The target is the flagellar protein FliT from Brockia lithotrophica.

Target sequence: MRGREGSSDTEEILAAWQKLTEDVRRSLAQDDLSGVLAALEARERWISAYGNTLSRALAEASRISLREKLLAEEEALRSALEDRRRALLAALEELRTRTRAERSYTAQSREEGGFPSGGLVDHKG

Starting nanobody (VHH), numbered sequentially along the chain: EVQLVESGGGLVQAGGSLRLSCVASGITQFSEYVAWYRQPPGNERDWVATIFDGYTFYADSVKGRFTVSRDNAKNTLYLQMNSLEPEDTATYYCWDRDRKIWGQGTLVTVSS

This is the structural model for those sequences.
Amino acid sequence: MRGREGSSDTEEILAAWQKLTEDVRRSLAQDDLSGVLAALEARERWISAYGNTLSRALAEASRISLREKLLAEEEALRSALEDRRRALLAALEELRTRTRAERSYTAQSREEGGFPSGGLVDHKG
Amino acid sequence: EVQLVESGGGLVQAGGSLRLSCVASGITQFSEYVAWYRQPPGNERDWVATIFDGYTFYADSVKGRFTVSRDNAKNTLYLQMNSLEPEDTATYYCWDRDRKIWGQGTLVTVSS
């Protein structure tokens, strides 16, 4: 049996994209960085397989308002992800500065002893 | 040889529940992108719910009332339908999107 293509298939493709994108936003709002990475990976797999279908659905003139909304939401998501990346980089620099200061203070005020290690890996996004 | 077979349809009163099943044969596993569609009498086939890579998506008309799931060990898709309304009356089909294979359909009739 063959179903009618276009409108119902298009609704499915659009709903999938919106849900995958919302899951990235939700994970980001919850500070669940491993969840953000998993959701981004799922979105990448989806777009690799179905991105041309999404582009065709959004190219229809009847969907201009939807396309503009989705583009704005995508820009907001990119901005939120960049803000998070910037915050993580700033936190890492703060840790490096404190570790350097701790080593300098320890070296000046005590005999030889263990210095704090700065080799912690904590980036997830 | 590859077949999808839906079951679980029937007559139910408004407010009732049904659970549909779709069993695949001739393949070892459904693809990662599988869906339920329905065709109301005299109307076009409409999307209902989808599973992609463990994610679930729903048409607005069924959100909160229907739940789609899969059991890969049994090679089966499910659609749990709660709070059924007369507007849910349709033939329900499962769809393996990557293989482009439709099931034969199972009729759900919701009486008021």

Every structure and binding outcome here came from computation, not from experiment.

Round 1 tried T50D in the binder's CDR2, where Thr50 hydrogen-bonded to target Glu12 and rested against it. What the substitution produced was much weaker predicted binding. The variant could not be placed reliably on FliT, so there were no new contacts to read. A likely cause was repulsion, since a hydroxyl that could donate a hydrogen bond to the glutamate had become a second carboxylate.

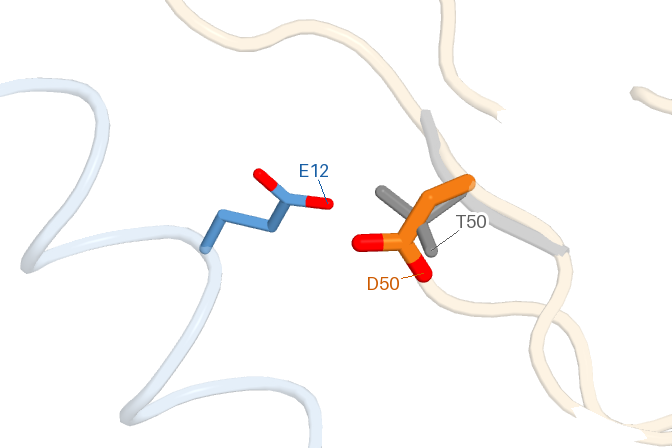
T50D beside target Glu12, with the old side chain in gray, the new one in orange and the target in blue. Throughout, dashed lines are the polar contacts of just the one model drawn; the text follows the consensus of the predictions, so the two can differ.

Round 2 went back to the starting design for D53N. Asp53, also in CDR2, formed a salt bridge with target Arg45. The calculations indicated that the substitution disfavored complex formation, and they gave no dependable binding geometry. Asparagine keeps the shape of aspartate but drops the charge, so the cost may have come from losing what was, in this design, the only salt bridge to Arg45.

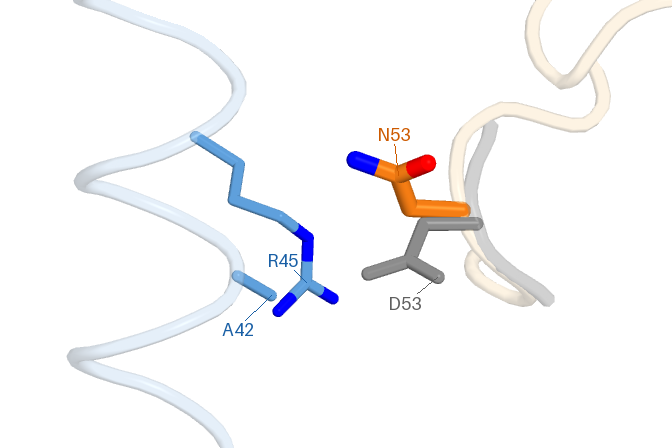
D53N with target Ala42 and Arg45.

Round 3 tested R97Y in CDR3, where Arg97 made salt bridges to target Asp9 and Glu12. The predicted effect on binding was strongly unfavorable, and the variant's position on the target was uncertain. Those two acids lie about a helical turn apart, within reach of a single arginine, and a neutral tyrosine probably could not make up for the lost charge pairing.

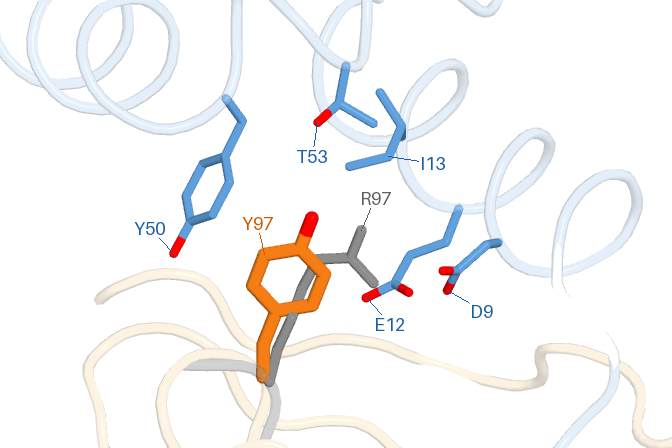
R97Y among target Asp9, Glu12, Ile13, Tyr50 and Thr53.

Round 4 introduced Y55D in CDR2. Tyr55 lay against target Leu20, Asp23 and Ala42. For the binder carrying Y55D, modelled association was disfavored relative to the starting design. No trustworthy contacts emerged, but aspartate is too short and polar to cover leucine and alanine as a ring does, and it may also have been repelled by Asp23.

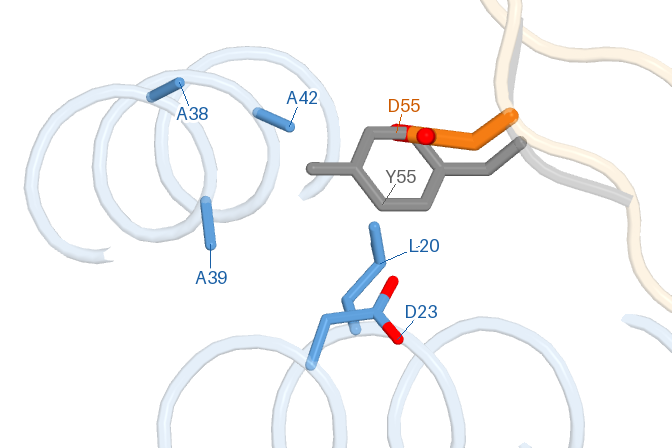
Y55D with target Leu20, Asp23 and Ala42 among its neighbors.

Round 5 made F52W in CDR2, where Phe52 touched target Leu20 and Trp46. This produced tighter predicted binding, and the variant became the best design so far. Trp52 kept both contacts and also reached target Ala42, Arg45 and Tyr50, although binder Tyr55 lost its contact with target Asp23. The larger indole probably covered more of the largely nonpolar surface where two target helices run together.

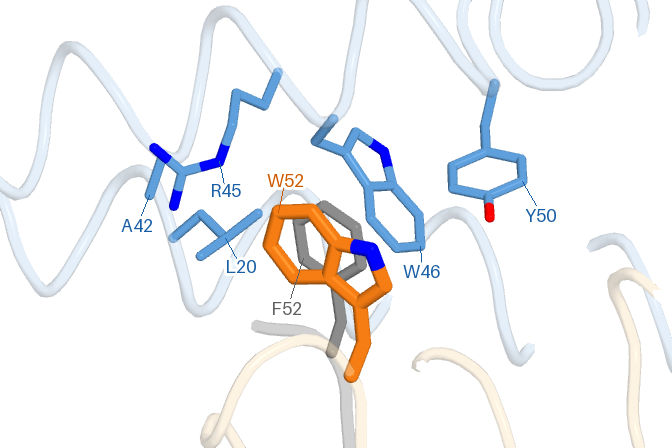
F52W with target Leu20, Ala42, Arg45, Trp46 and Tyr50.

Round 6 added T50Q to the F52W design, in which Thr50 still hydrogen-bonded to target Glu12. By the calculations, the substitution strongly disfavored complex formation, leaving no credible bound arrangement. Glutamine is neutral and can donate hydrogen bonds, so charge repulsion could not be the whole story at this position. There may simply have been too little room for a longer side chain.

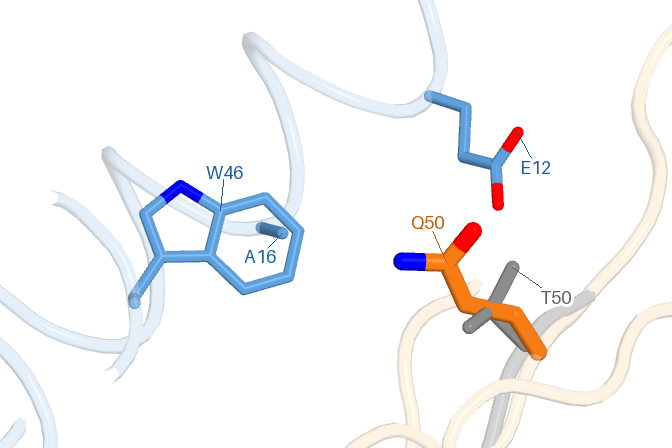
T50Q with target Glu12, Ala16 and Trp46.

Round 7 tried F57Y, again on the F52W design. Phe57 in CDR2 sat against target Ala16, Lys19 and Leu20. The computed effect on binding was highly unfavorable, and the complex could not be modelled with confidence. The only addition was a hydroxyl, which may have been crowded against the helix or cut off from water without a hydrogen-bonding partner.

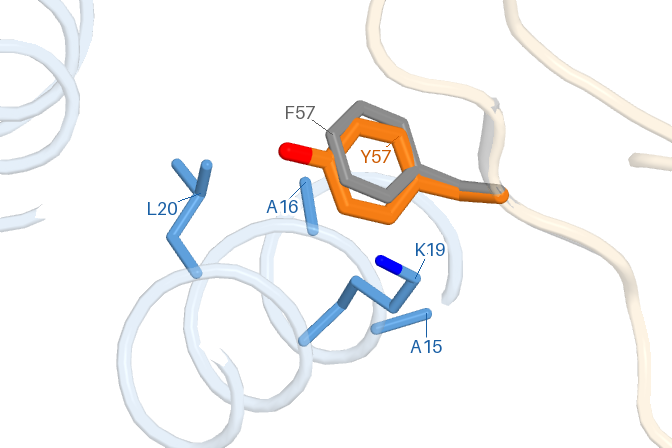
F57Y alongside target Ala15, Ala16, Lys19 and Leu20.

Round 8 tested V34L in CDR1, where Val34 had no consistent contact with FliT. With this substitution, predicted association was favored over the F52W design, and V34L/F52W became the best design so far. Leu34 made no lasting contact either, so the contacts did not explain the gain. This position usually faces the nanobody core, and leucine might have adjusted the support beneath neighboring binder Tyr33.

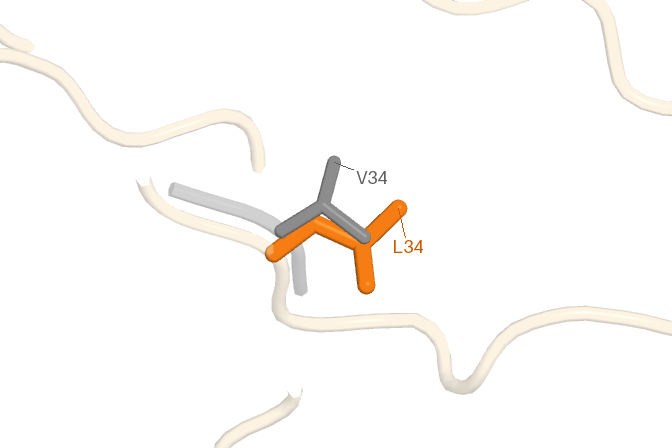
V34L in the binder, with no target residue near enough to be drawn.

Round 9 put Y55V into V34L/F52W, where Tyr55 contacted target Leu20 and Ala42. The result was much weaker predicted binding, with no reliable placement of the binder. Valine is hydrophobic, but it is short and branches close to the backbone, so it probably could not reach the surface that tyrosine covered.

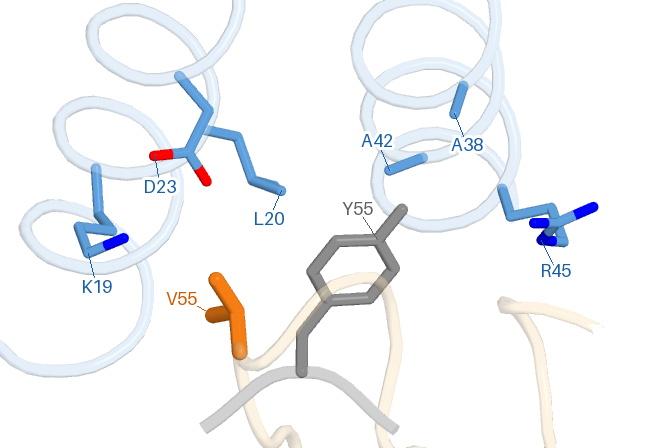
Y55V with nearby target residues including Leu20, Asp23 and Ala42.

Round 10 repeated R97Y, now on V34L/F52W. Here Arg97 paired with target Asp9 and Glu12 and also leaned on target Ile13 and Tyr50. The calculations showed complex formation to be disfavored. Tyr97 kept the contact with Tyr50 and formed a hydrogen bond to target Thr53, but both salt bridges and the Ile13 contact were gone. The new hydrogen bond was apparently a poor trade for a positive charge at this acidic patch.

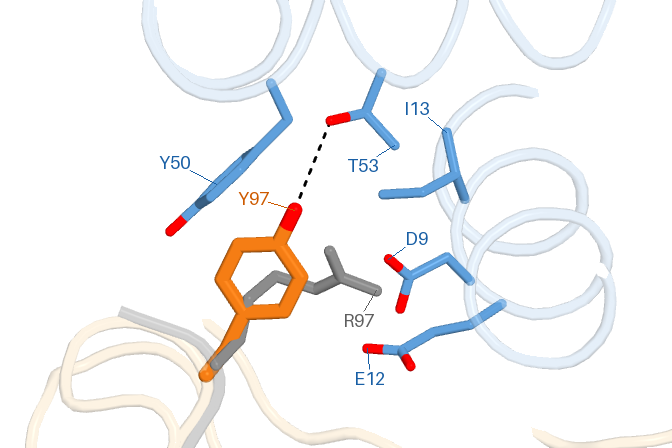
R97Y with target Asp9, Glu12, Ile13, Tyr50 and Thr53.

Round 11 revisited T50Q with Leu34 in place, once more replacing the threonine that hydrogen-bonded to target Glu12. The modelled effect on binding was severely unfavorable, and again no clear bound structure resulted. Seeing this in both backgrounds suggested a local problem with fitting glutamine, which V34L did nothing to relieve.

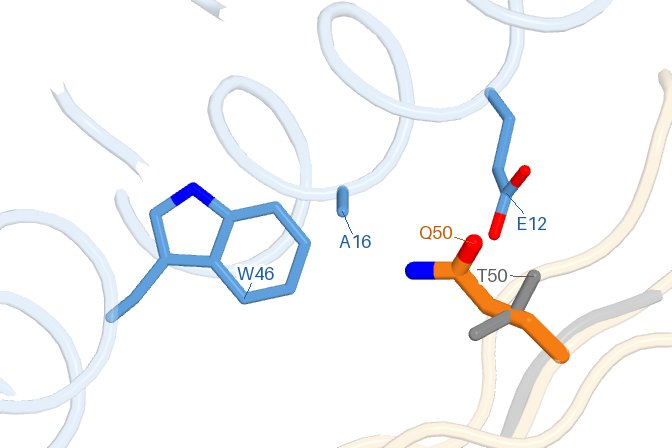
T50Q near target Glu12, Ala16 and Trp46.

Round 12 made Y55F, removing only the hydroxyl from the binder ring that lay on target Leu20 and Ala42. For this variant, predicted association was strongly disfavored relative to the best design so far, and its binding geometry was unresolved. The contacts did not account for so large a loss, because Tyr55 had no hydrogen bond to the target in this design. Its hydroxyl may have suited the polar surroundings near target Asp23.

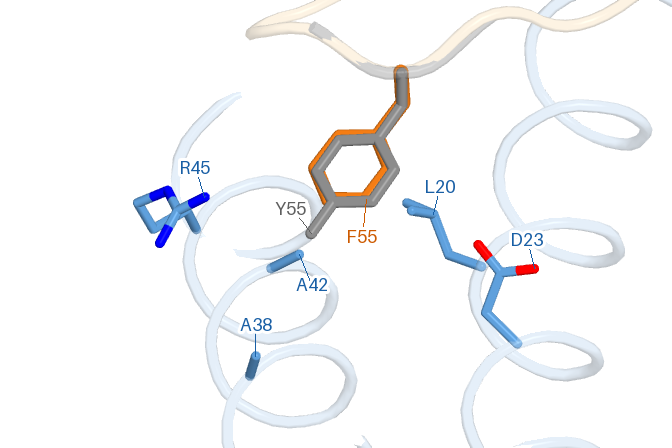
Y55F with target Leu20, Asp23, Ala38, Ala42 and Arg45.

Round 13 tried A35Y at the end of CDR1, where Ala35 only grazed target Glu12. What this produced in the model was far weaker binding, without a convincing complex. Binder Tyr33, Tyr37, Thr50 and Arg97 already surrounded that glutamate, so a bulky ring probably had nowhere to go without disturbing them.

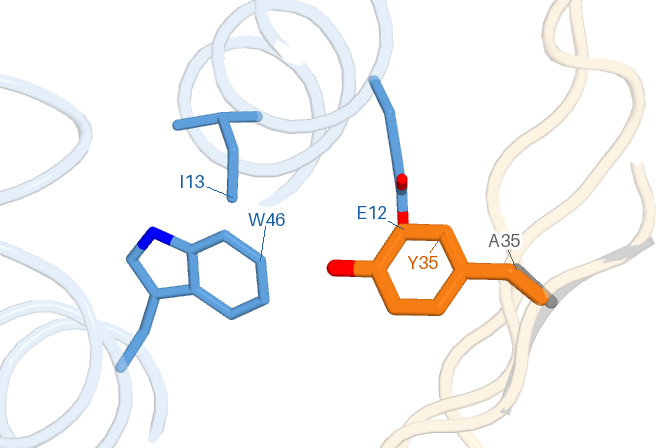
A35Y with target Glu12, Ile13 and Trp46.

Round 14 tested Y33E in CDR1. Tyr33 hydrogen-bonded to target Glu12 and pressed against both it and target Tyr50. The calculations indicated that the substitution disfavored complex formation. Glu33 found a hydrogen bond to Tyr50 but placed its negative charge close to Glu12. Binder Tyr37 also lost its packing against target Ser8 and Glu12, and binder Trp52 lost target Tyr50, suggesting that repulsion and the missing ring had loosened the surrounding interface.

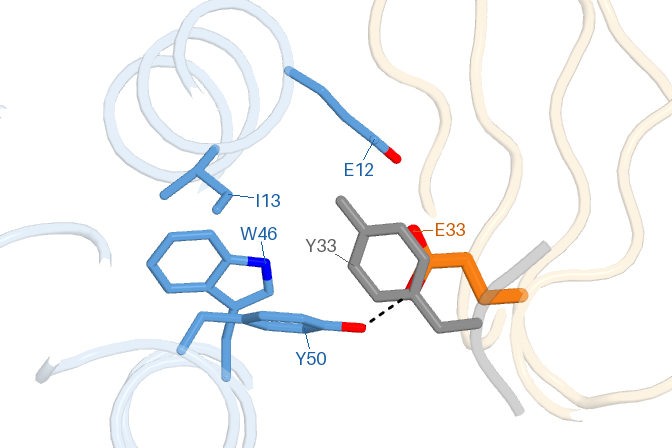
Y33E with target Glu12, Ile13, Trp46 and Tyr50.

Round 15 introduced F57H, replacing the binder ring that covered target Ala16, Lys19 and Leu20. The predicted effect on binding was very unfavorable, and the model was too uncertain to assign contacts. Histidine is smaller than phenylalanine and tyrosine is larger, but both are more polar. Their shared outcome suggested that this stretch of helix preferred a purely nonpolar ring.

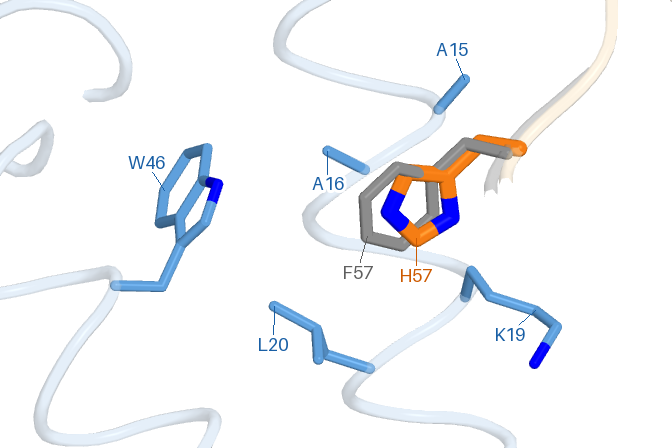
F57H with target Ala15, Ala16, Lys19, Leu20 and Trp46.

Round 16 made T50G in V34L/F52W, at the threonine that hydrogen-bonded to target Glu12. For the binder carrying T50G, predicted association was strongly favored over its parent, and V34L/T50G/F52W became the best design so far.

Gly50 itself had no persistent contact with FliT, and the gains appeared elsewhere. Binder Glu32 formed a salt bridge with target Arg45, and binder Tyr55 gained packing against target Lys19 and a hydrogen bond to target Asp23, while binder Phe57 lost target Leu20. Removing the side chain may have given the binder the room or backbone freedom to settle differently on the helices. That reading also fitted the aspartate and glutamine results, with space at this position apparently worth more than threonine's hydrogen bond.

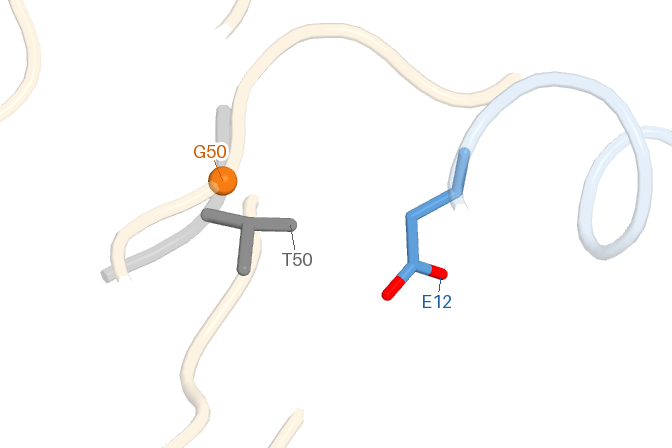
T50G beside target Glu12.

Round 17 added Y33F to that design. Tyr33 now lay against target Glu12, Ile13, Trp46 and Tyr50, and still hydrogen-bonded to Glu12. The substitution produced much weaker computed binding, and no well-defined complex. Phenylalanine could in principle have supplied similar packing, which pointed to the hydroxyl and its bond to Glu12 as the important loss. A carboxylate enclosed in an interface generally needs donors to replace the water it gives up.

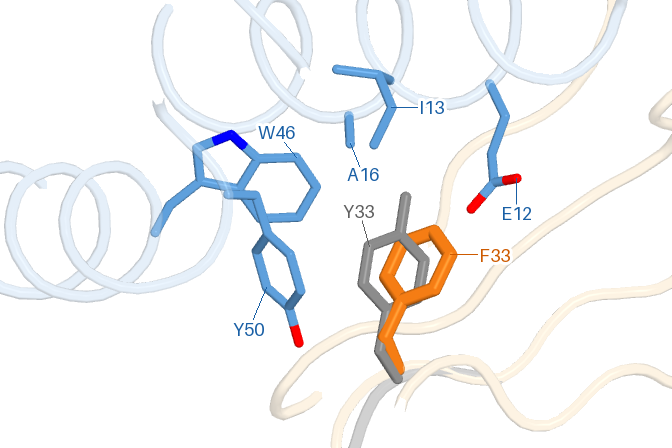
Y33F with target Glu12, Ile13, Ala16, Trp46 and Tyr50.

Round 18 tried D53T, replacing the binder aspartate that paired with target Arg45. The calculations indicated that it was roughly neutral toward complex formation, and Asp53 was retained. Thr53 only brushed Arg45, so the salt bridge appeared dispensable here, in contrast to the earlier D53N result. Binder Glu32 now also paired with Arg45 and may have covered the loss, though both the replacement and the background differed between those rounds.

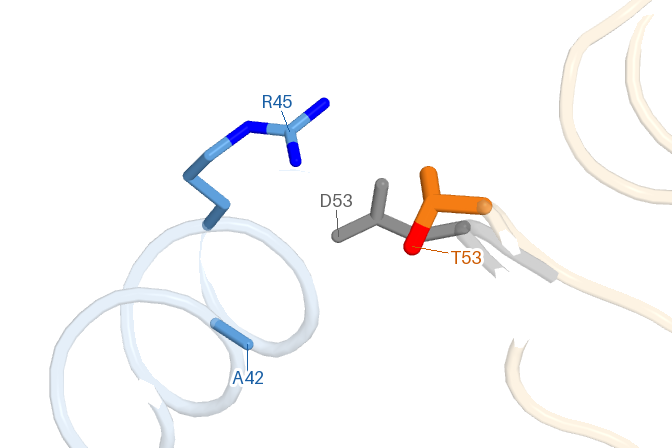
D53T with target Ala42 and Arg45.

Round 19 tested Y33N, at the tyrosine that hydrogen-bonded to target Glu12 and also contacted target Ile13, Trp46 and Tyr50. The predicted effect on binding was strongly unfavorable. Asn33 touched Tyr50 and hydrogen-bonded to it, but lost the other contacts, probably because it was too short. Together with glutamate and phenylalanine, it suggested that the position needed a ring holding a hydrogen-bond donor out toward Glu12.

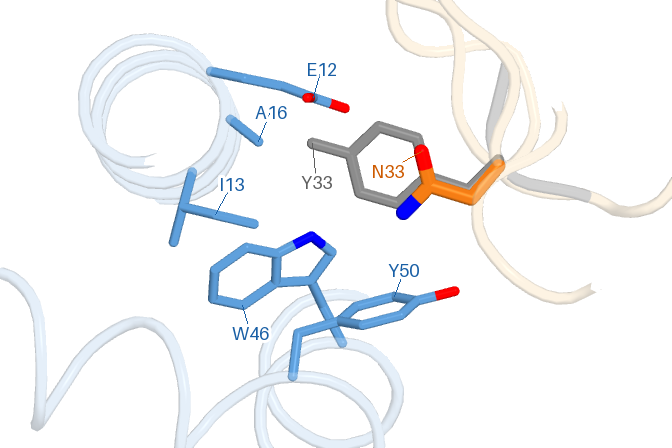
Y33N with target Glu12, Ile13, Ala16, Trp46 and Tyr50.

The best design overall was V34L/T50G/F52W. It was predicted to bind far better than the starting nanobody, with moderate confidence in the modelled interface.

Final sequence: EVQLVESGGGLVQAGGSLRLSCVASGITQFSEYLAWYRQPPGNERDWVAGIWDGYTFYADSVKGRFTVSRDNAKNTLYLQMNSLEPEDTATYYCWDRDRKIWGQGTLVTVSS

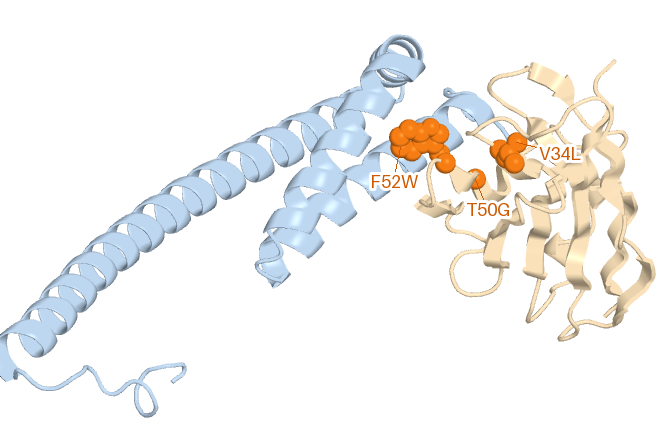
The whole final complex, with FliT in pale blue, the binder in pale orange and the V34L/T50G/F52W substitutions as orange spheres.

For this face of FliT, the predictions favored a binder that met target Glu12 with hydrogen-bond donors and a positive charge. Binder Tyr33 and Tyr37 supplied the donors, and Arg97 bridged to both Glu12 and target Asp9. Along the helices they favored a particular aromatic at each binder position: tryptophan at 52 to span target Leu20, Trp46 and their neighbors, tyrosine at 55 to cover target Leu20 and Ala42 while reaching Asp23, and phenylalanine at 57 over target Ala15, Ala16 and Lys19. Binder Trp47 lay along the helix from target Ser8 to Ala15, and binder Asp98 hydrogen-bonded to target Tyr50, but like Tyr37 they were never varied.

The predictions also favored keeping the binder small at Gly50 and Ala35, and preferred leucine to valine at 34, away from direct contact. An acidic partner for target Arg45 seemed useful, although binder position 53 tolerated threonine in the design where Glu32 also reached it. The changes they argued against were negative charge or extra bulk beside target Glu12, loss of the binder's Arg97, a more polar ring at 57, and any of the tested replacements for Tyr33 or Tyr55, even phenylalanine.